The target is a MarR family DNA-binding transcriptional regulator from Pseudorhizobium flavum. The site is mostly helical, with exposed hydrophobic side chains bordered by loops.

Target sequence: MPDDVRISGPVMLVLSALGATRNGICGNEILLTTGLDSGSLDPVLTQLERDGWVESDWEDIDPSELERPKRRLYALSDLGRSKTEQLLANLFQFAG

Starting nanobody: QVQLVESGGGLVQAGGSLRLSCAASGFTSPIALTWWYRQAPGKEREWVAAILTPNGETWYADSVKGRFTISRDNAKNTVYLQMNSLKPEDTAVYYCNVLTLSRSRRLPLYWGQGTQVTVSA

Computed backbone of the complex, before any changes:
Amino acid sequence: MPDDVRISGPVMLVLSALGATRNGICGNEILLTTGLDSGSLDPVLTQLERDGWVESDWEDIDPSELERPKRRLYALSDLGRSKTEQLLANLFQFAG
Amino acid sequence: QVQLVESGGGLVQAGGSLRLSCAASGFTSPIALTWWYRQAPGKEREWVAAILTPNGETWYADSVKGRFTISRDNAKNTVYLQMNSLKPEDTAVYYCNVLTLSRSRRLPLYWGQGTQVTVSA
Repeated sequence: MPDDVRISGPVMLVLSALGATRNGICGNEILLTTGLDSGSLDPVLTQLERDGWVESDWEDIDPSELERPKRRLYALSDLGRSKTEQLLANLFQFAG
Repeated sequence: QVQLVESGGGLVQAGGSLRLSCAASGFTSPIALTWWYRQAPGKEREWVAAILTPNGETWYADSVKGRFTISRDNAKNTVYLQMNSLKPEDTAVYYCNVLTLSRSRRLPLYWGQGTQVTVSA
């Protein structure tokens, strides 16, 4: 079982979409941001969640206040955010 | 004001070529990743190609591998998409996105207005 996330174009796109927000976003928002299809997105989210880089949970909203079903929200975990930032920082030095 | 401007679209016959540009201006944070996606009317968005700006590593969607090449000119803050052997199925509005890396540990995304590519049979 690999312990490391395998980096690919789809993985980088998903990390970018999740890294742009501190709140969770649903799968459709990830598709819209990245341009991935669901067949490409689902394996990436599964891998990232298995490796602990992504967490997911249902919206924390009272269903009586919603006019729609609850959505599954995805976010970078603390580990995932730190690993993503480290990956990007290693690629270049910041210029402030 | 930060801006992304896509350009280079147009009308071309099947088998032809176009080069798209994604020009970034007003950014004070380094651009870490640039990617293109496309959307035809009534279709879902489809990512096309991505490049890591610092080291030049690239990835392509299977539908464009071997035909499209993404590249960068860091001095001009511009990323290019060279599109060869164009097919009618490549007809779409092409958009670029950038991910920046800021000292505030935010990873903001920016996108442009798009450029139309039309490939006639």

Residues are numbered sequentially along each chain, not by an antibody scheme. All structures and outcomes here are computed rather than measured.

In the starting model, the binder's Pro30, Ala32, Leu52, Pro54 and Leu101 cover a hydrophobic patch around target Leu88, Leu91, Phe92 and Phe94. Binder Trp35, Arg45 and Trp47 hydrogen-bond to the target backbone from Leu32 to Gly35. This design begins as the running best.

Pro30→Arg/Ala32→Val/Leu101→Ile/Leu109→Arg in the binder is expected to lower affinity sharply. Binder Pro30, Ala32 and Leu101 all meet target Phe92, and Leu109 rests on target Ala20, but the mutant cannot be placed reliably. Added branching or charge may disturb these nonpolar contacts, though no swap can be singled out.

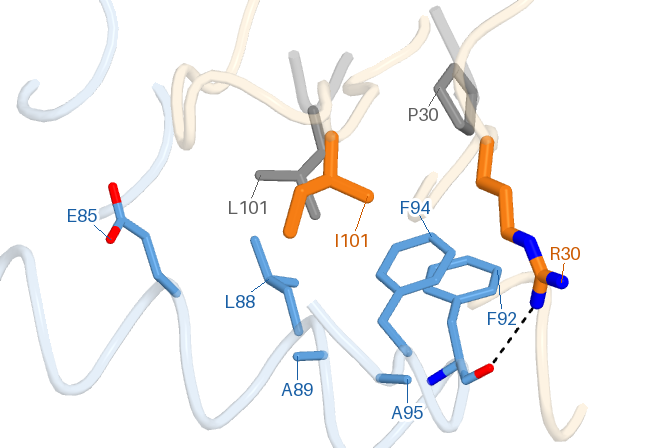
Leu101→Ile and Pro30→Arg, with old side chains gray and new ones orange, beside target Leu88, Phe92 and Phe94 in blue. Each close-up shows one of several predicted models, with close polar atoms joined by dashes; the text counts only contacts that most of the models share.

Mutant Pro54→Leu/Asn97→Glu/Leu101→Phe/Ser102→Gln is predicted to be strongly affinity-lowering. Binder Pro54 and Leu101 originally flank target Phe92, Asn97 grazes target Thr33, and Ser102 has no stable partner. No clear binding mode survives, perhaps because larger side chains crowd the patch.

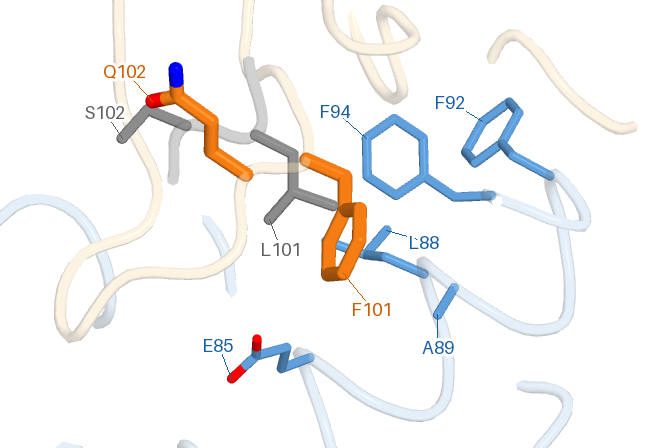
Leu101→Phe and Ser102→Gln near target Glu85, Leu88 and Phe92.

With Trp35→Glu/Leu52→Asp/Pro54→Leu/Leu99→Gly applied, modelled binding is greatly reduced. Binder Trp35 normally lies against target Leu13 and Ser16 and hydrogen-bonds to the Thr34 backbone. Binder Leu52 and Pro54 meet target Leu91, while Leu99 meets target Ser16. The mutant's placement is uncertain; acids plausibly suit these leucine-rich surfaces poorly, and glycine offers no side chain to pack.

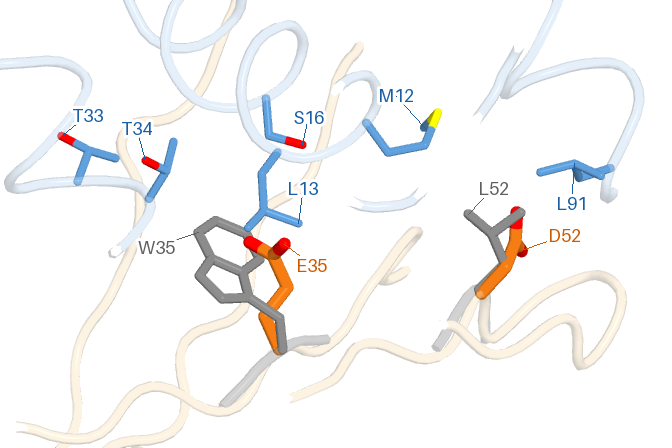
Trp35→Glu and Leu52→Asp, laid onto the earlier pose, with target Leu13, Thr34 and Leu91.

Judged against the running best, the Trp59→Thr mutant's predicted hold is far looser. The CDR2 tryptophan spans target Ile7, Ser8 and Gly9, and with threonine no dependable complex emerges. This lone swap suggests that a broad ring covers the stretch in a way a small polar side chain cannot.

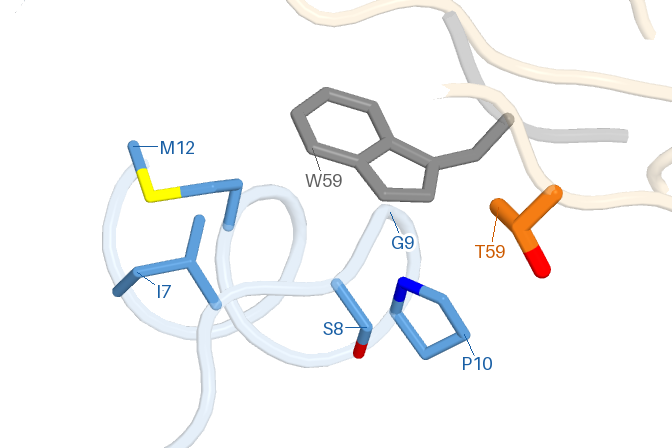
Trp59→Thr beside target Ile7, Ser8 and Gly9.

Leu33→Phe is expected to leave affinity about the same. Leucine in this CDR1 position touches target Met12, and phenylalanine also reaches Leu13. Elsewhere, binder Arg106 meets target Arg22, while binder Leu101 leaves target Phe94. The ring seems tolerated without net benefit and is not kept.

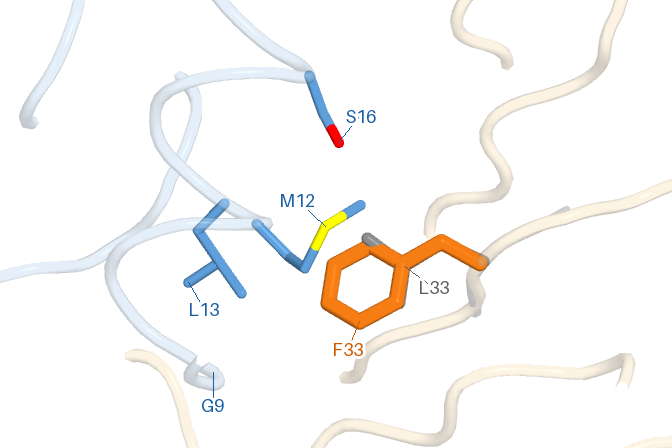
Leu33→Phe beside target Met12 and Leu13.

Mutant Trp35→Leu/Leu109→Trp is computed to be severely affinity-lowering. Leucine cannot supply binder Trp35's side-chain hydrogen bond to target Thr34, and tryptophan adds bulk where binder Leu109 meets target Ala20. Either could explain why the mutant finds no settled position.

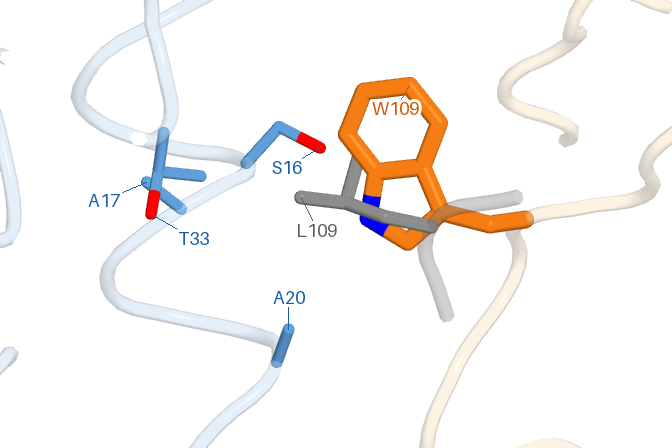
Leu109→Trp near target Ser16, Ala17 and Ala20.

With Leu101→Ser/Leu109→Tyr applied, predicted binding falls steeply. Binder Leu101, in CDR3, sits among target Leu88, Ala89, Phe92 and Phe94, a space serine would probably underfill. The new geometry is unresolved, however, and tyrosine near target Ala20 may share the blame.

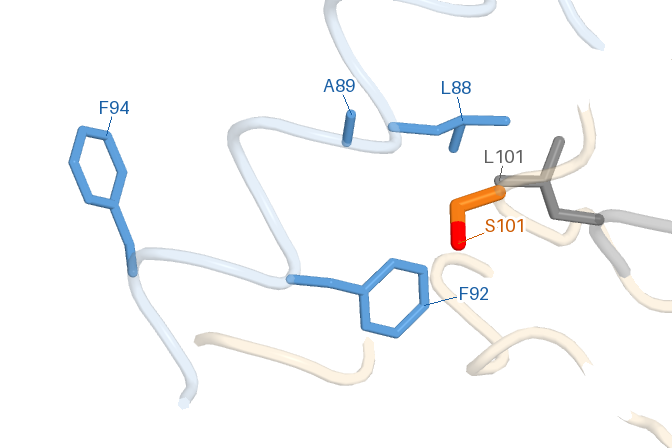
Leu101→Ser among target Leu88, Ala89, Phe92 and Phe94.

Compared with the running best, Leu33→Tyr/Leu107→Pro has a much looser modelled hold. Binder Leu33 originally contacts target Met12, and Leu107 lies on target Gly19, Thr84 and Leu88. No trustworthy arrangement replaces this. Proline might distort CDR3, or tyrosine might bury an unpaired hydroxyl.

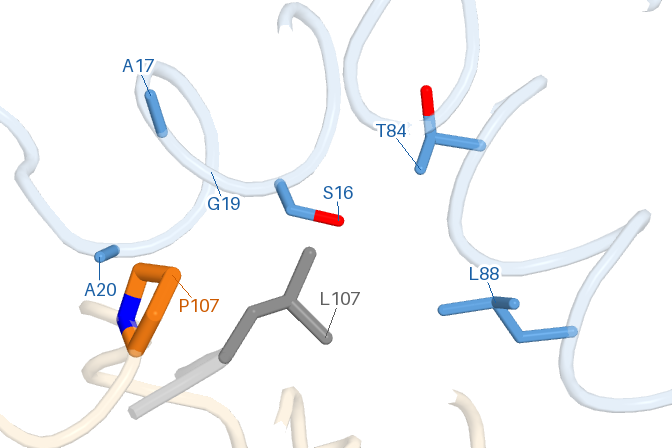
Leu107→Pro, laid onto the earlier pose, with target Gly19, Thr84 and Leu88.

Leu101→Met/Ser102→Tyr is expected to lower affinity greatly. Binder Leu101 occupies the hydrophobic patch while Ser102 makes no lasting contact, and the mutant's contacts are too uncertain to read. Methionine preserves nonpolar character whereas tyrosine adds considerable bulk, but this pair cannot separate their effects.

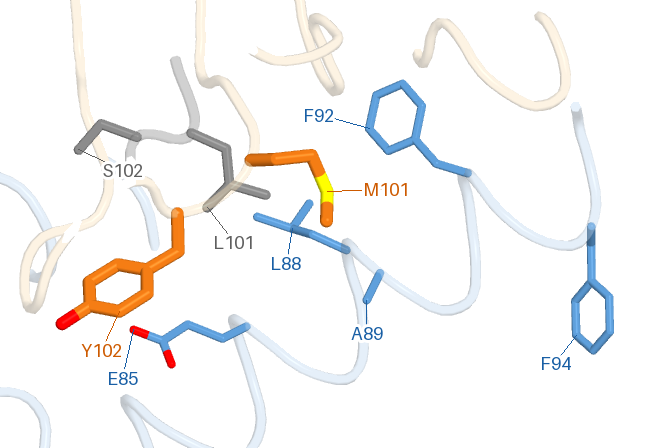
Leu101→Met and Ser102→Tyr near target Glu85, Leu88 and Phe92.

Mutant Pro30→Arg is predicted to be affinity-enhancing and becomes the running best. In CDR1, proline touches target Phe92 and Phe94, whereas arginine keeps only Phe92. Binder Leu101 also loses target Phe94, and binder Arg106 approaches the like-charged target Arg22. Arginine can lie favorably against an aromatic ring, but these contacts do not explain the gain. The earlier loss with this swap probably involves its companions.

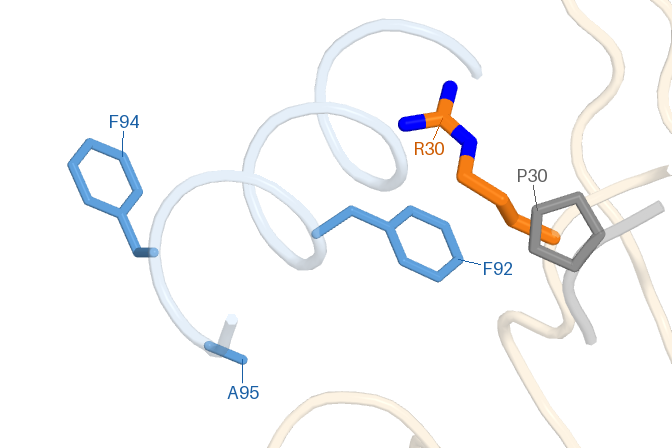
Pro30→Arg beside target Phe92, Phe94 and Ala95.

With Arg30→Thr/Leu33→Ala applied, computed binding is much reduced. Both swaps shorten binder side chains, one facing target Phe92 and the other target Met12. The mutant has no well-defined docking position, possibly because it no longer reaches one or both.

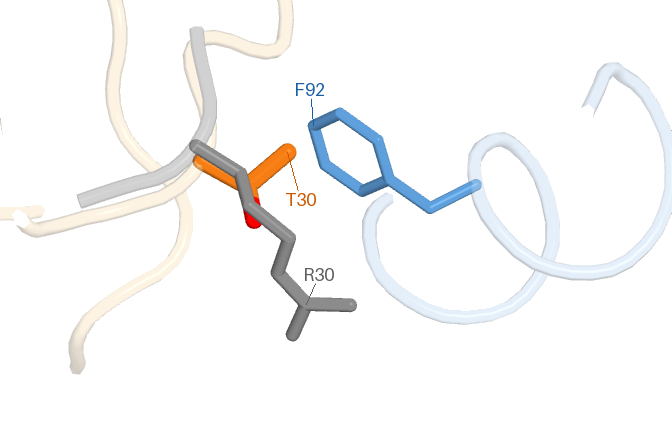
Arg30→Thr, laid onto the earlier pose, beside target Phe92.

Judged against the running best, the Thr53→Val/Leu101→Met mutant's predicted hold is firmer, and both swaps are carried forward. Binder position 53 has no steady contact before or after, and methionine keeps leucine's current partners, target Glu85, Leu88, Ala89 and Phe92. Binder Trp35 gains target Thr33, and binder Leu107 gains target Leu88, suggesting a subtle resettling that either swap could cause. Since methionine is acceptable here, Tyr102 looks the likelier problem in the earlier pair, although the backgrounds differ.

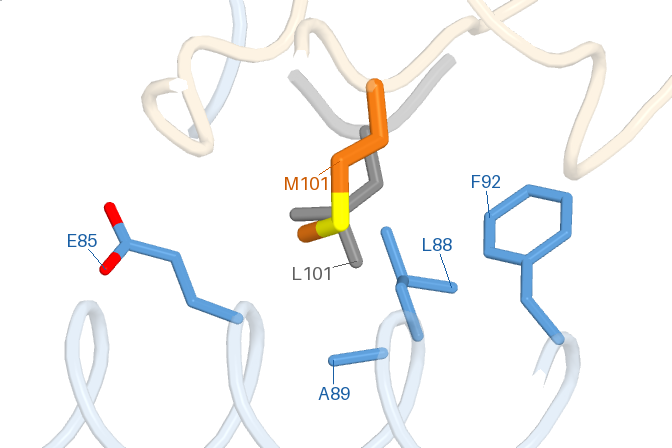
Leu101→Met among target Glu85, Leu88, Ala89 and Phe92.

Thr58→Ser/Leu99→Phe/Pro108→Asp/Leu109→Ile is expected to raise affinity, and all four swaps join the running best. In CDR3, Phe99 keeps target Ser16 and adds Leu88, while Ile109 keeps target Ala20 and adds Ser16. Binder Asp108 now brushes target Ala20, and position 58 still lacks a stable partner. Binder Leu33 and Leu52 gain target Leu13 and Met12 respectively, though binder Leu107 loses target Leu88. Broader packing across the helices may help, but the credit belongs to the group.

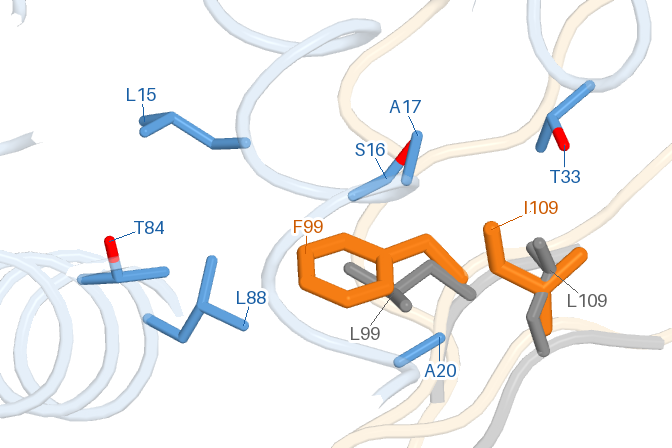
Leu99→Phe and Leu109→Ile near target Ser16, Ala20 and Leu88.

Mutant Leu33→Ile/Pro54→Phe/Asn55→Arg/Arg105→Tyr is modelled as strongly affinity-lowering. Binder position 33 keeps target Met12 but loses Leu13, and position 54 keeps target Phe92 but loses Leu91. Position 55 stays on target Leu91, while Tyr105 adds target Ala89 but offers no positive charge to Glu85. Binder Arg30 and Met101 gain target Phe94 as other contacts with target Thr33, Glu85 and Leu88 lapse. The interface appears to shift into a poorer fit, with no single cause evident.

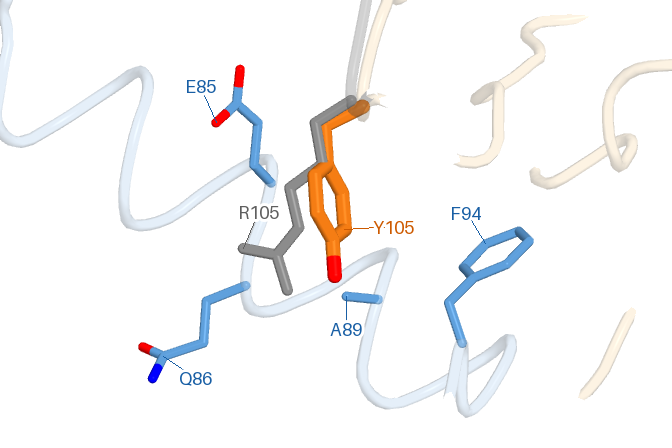
Arg105→Tyr beside target Glu85 and Ala89.

With Phe99→Leu applied, predicted binding is roughly maintained, and the running best keeps phenylalanine. Leucine retains target Ser16 and gives up Leu88, which binder Leu107 picks up. Binder Trp35 gains a hydrogen bond to the target's Thr33 backbone, while binder Ala32, Leu33 and Leu52 lose some packing. This reversal suggests that the earlier four-swap gain does not depend on the ring.

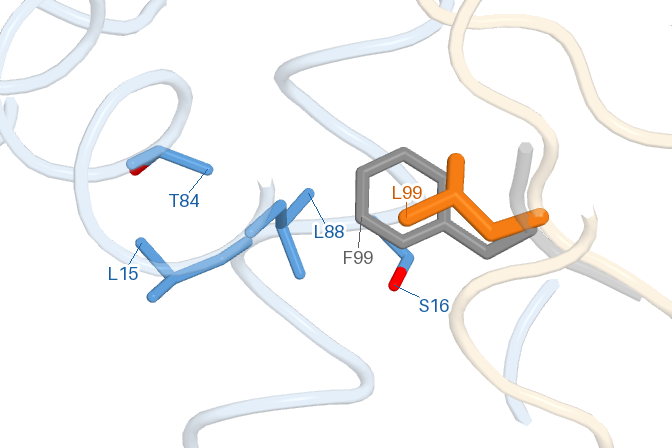
Phe99→Leu near target Ser16 and Leu88.

Against the running best, Leu33→Phe/Phe99→Lys has a far looser computed hold. Binder Leu33 covers target Met12 and Leu13, and Phe99 bridges target Ser16 and Leu88; the mutant yields no convincing complex. Because Phe33 is tolerated in the starting design, burying lysine's charge is the likelier cause.

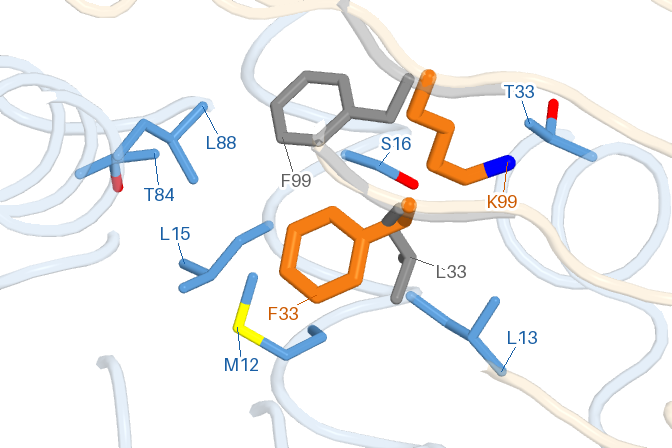
Phe99→Lys and Leu33→Phe, laid onto the earlier pose, with target Met12, Ser16 and Leu88.

The overall best carries Pro30→Arg/Thr53→Val/Thr58→Ser/Leu99→Phe/Leu101→Met/Pro108→Asp/Leu109→Ile. It is predicted to bind far better than the start, with a confidently modelled interface.

Final sequence: QVQLVESGGGLVQAGGSLRLSCAASGFTSRIALTWWYRQAPGKEREWVAAILVPNGESWYADSVKGRFTISRDNAKNTVYLQMNSLKPEDTAVYYCNVFTMSRSRRLDIYWGQGTQVTVSA

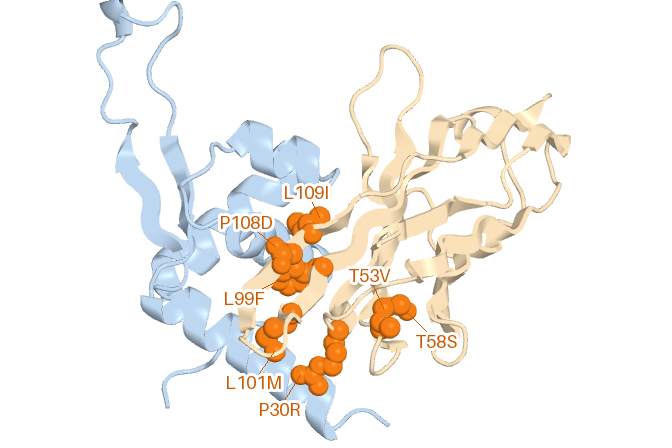
The whole final complex, with the target pale blue, the binder pale orange and the changed side chains as orange spheres.

For this target, the predictions favor close nonpolar packing on the helices, supported by hydrogen bonds to the backbone. Binder Trp35 and the unvaried framework residues Arg45 and Trp47 supply such bonds, while Trp59 covers target Ile7 to Gly9. Single swaps support tryptophan over threonine at binder position 59, and arginine over proline at 30, beside target Phe92.

Binder positions 33 and 99 each accept leucine or phenylalanine. Leucine or methionine suits 101, against target Leu88 and Phe92, and leucine or isoleucine suits 109, against target Ala20. The predictions disfavor combinations that put charge at binder positions 35, 52, 99 or 109, shrink the hydrophobic contacts, replace Pro54, introduce proline at 107, or place large rings at 102 or 109, although those swaps are never tested alone.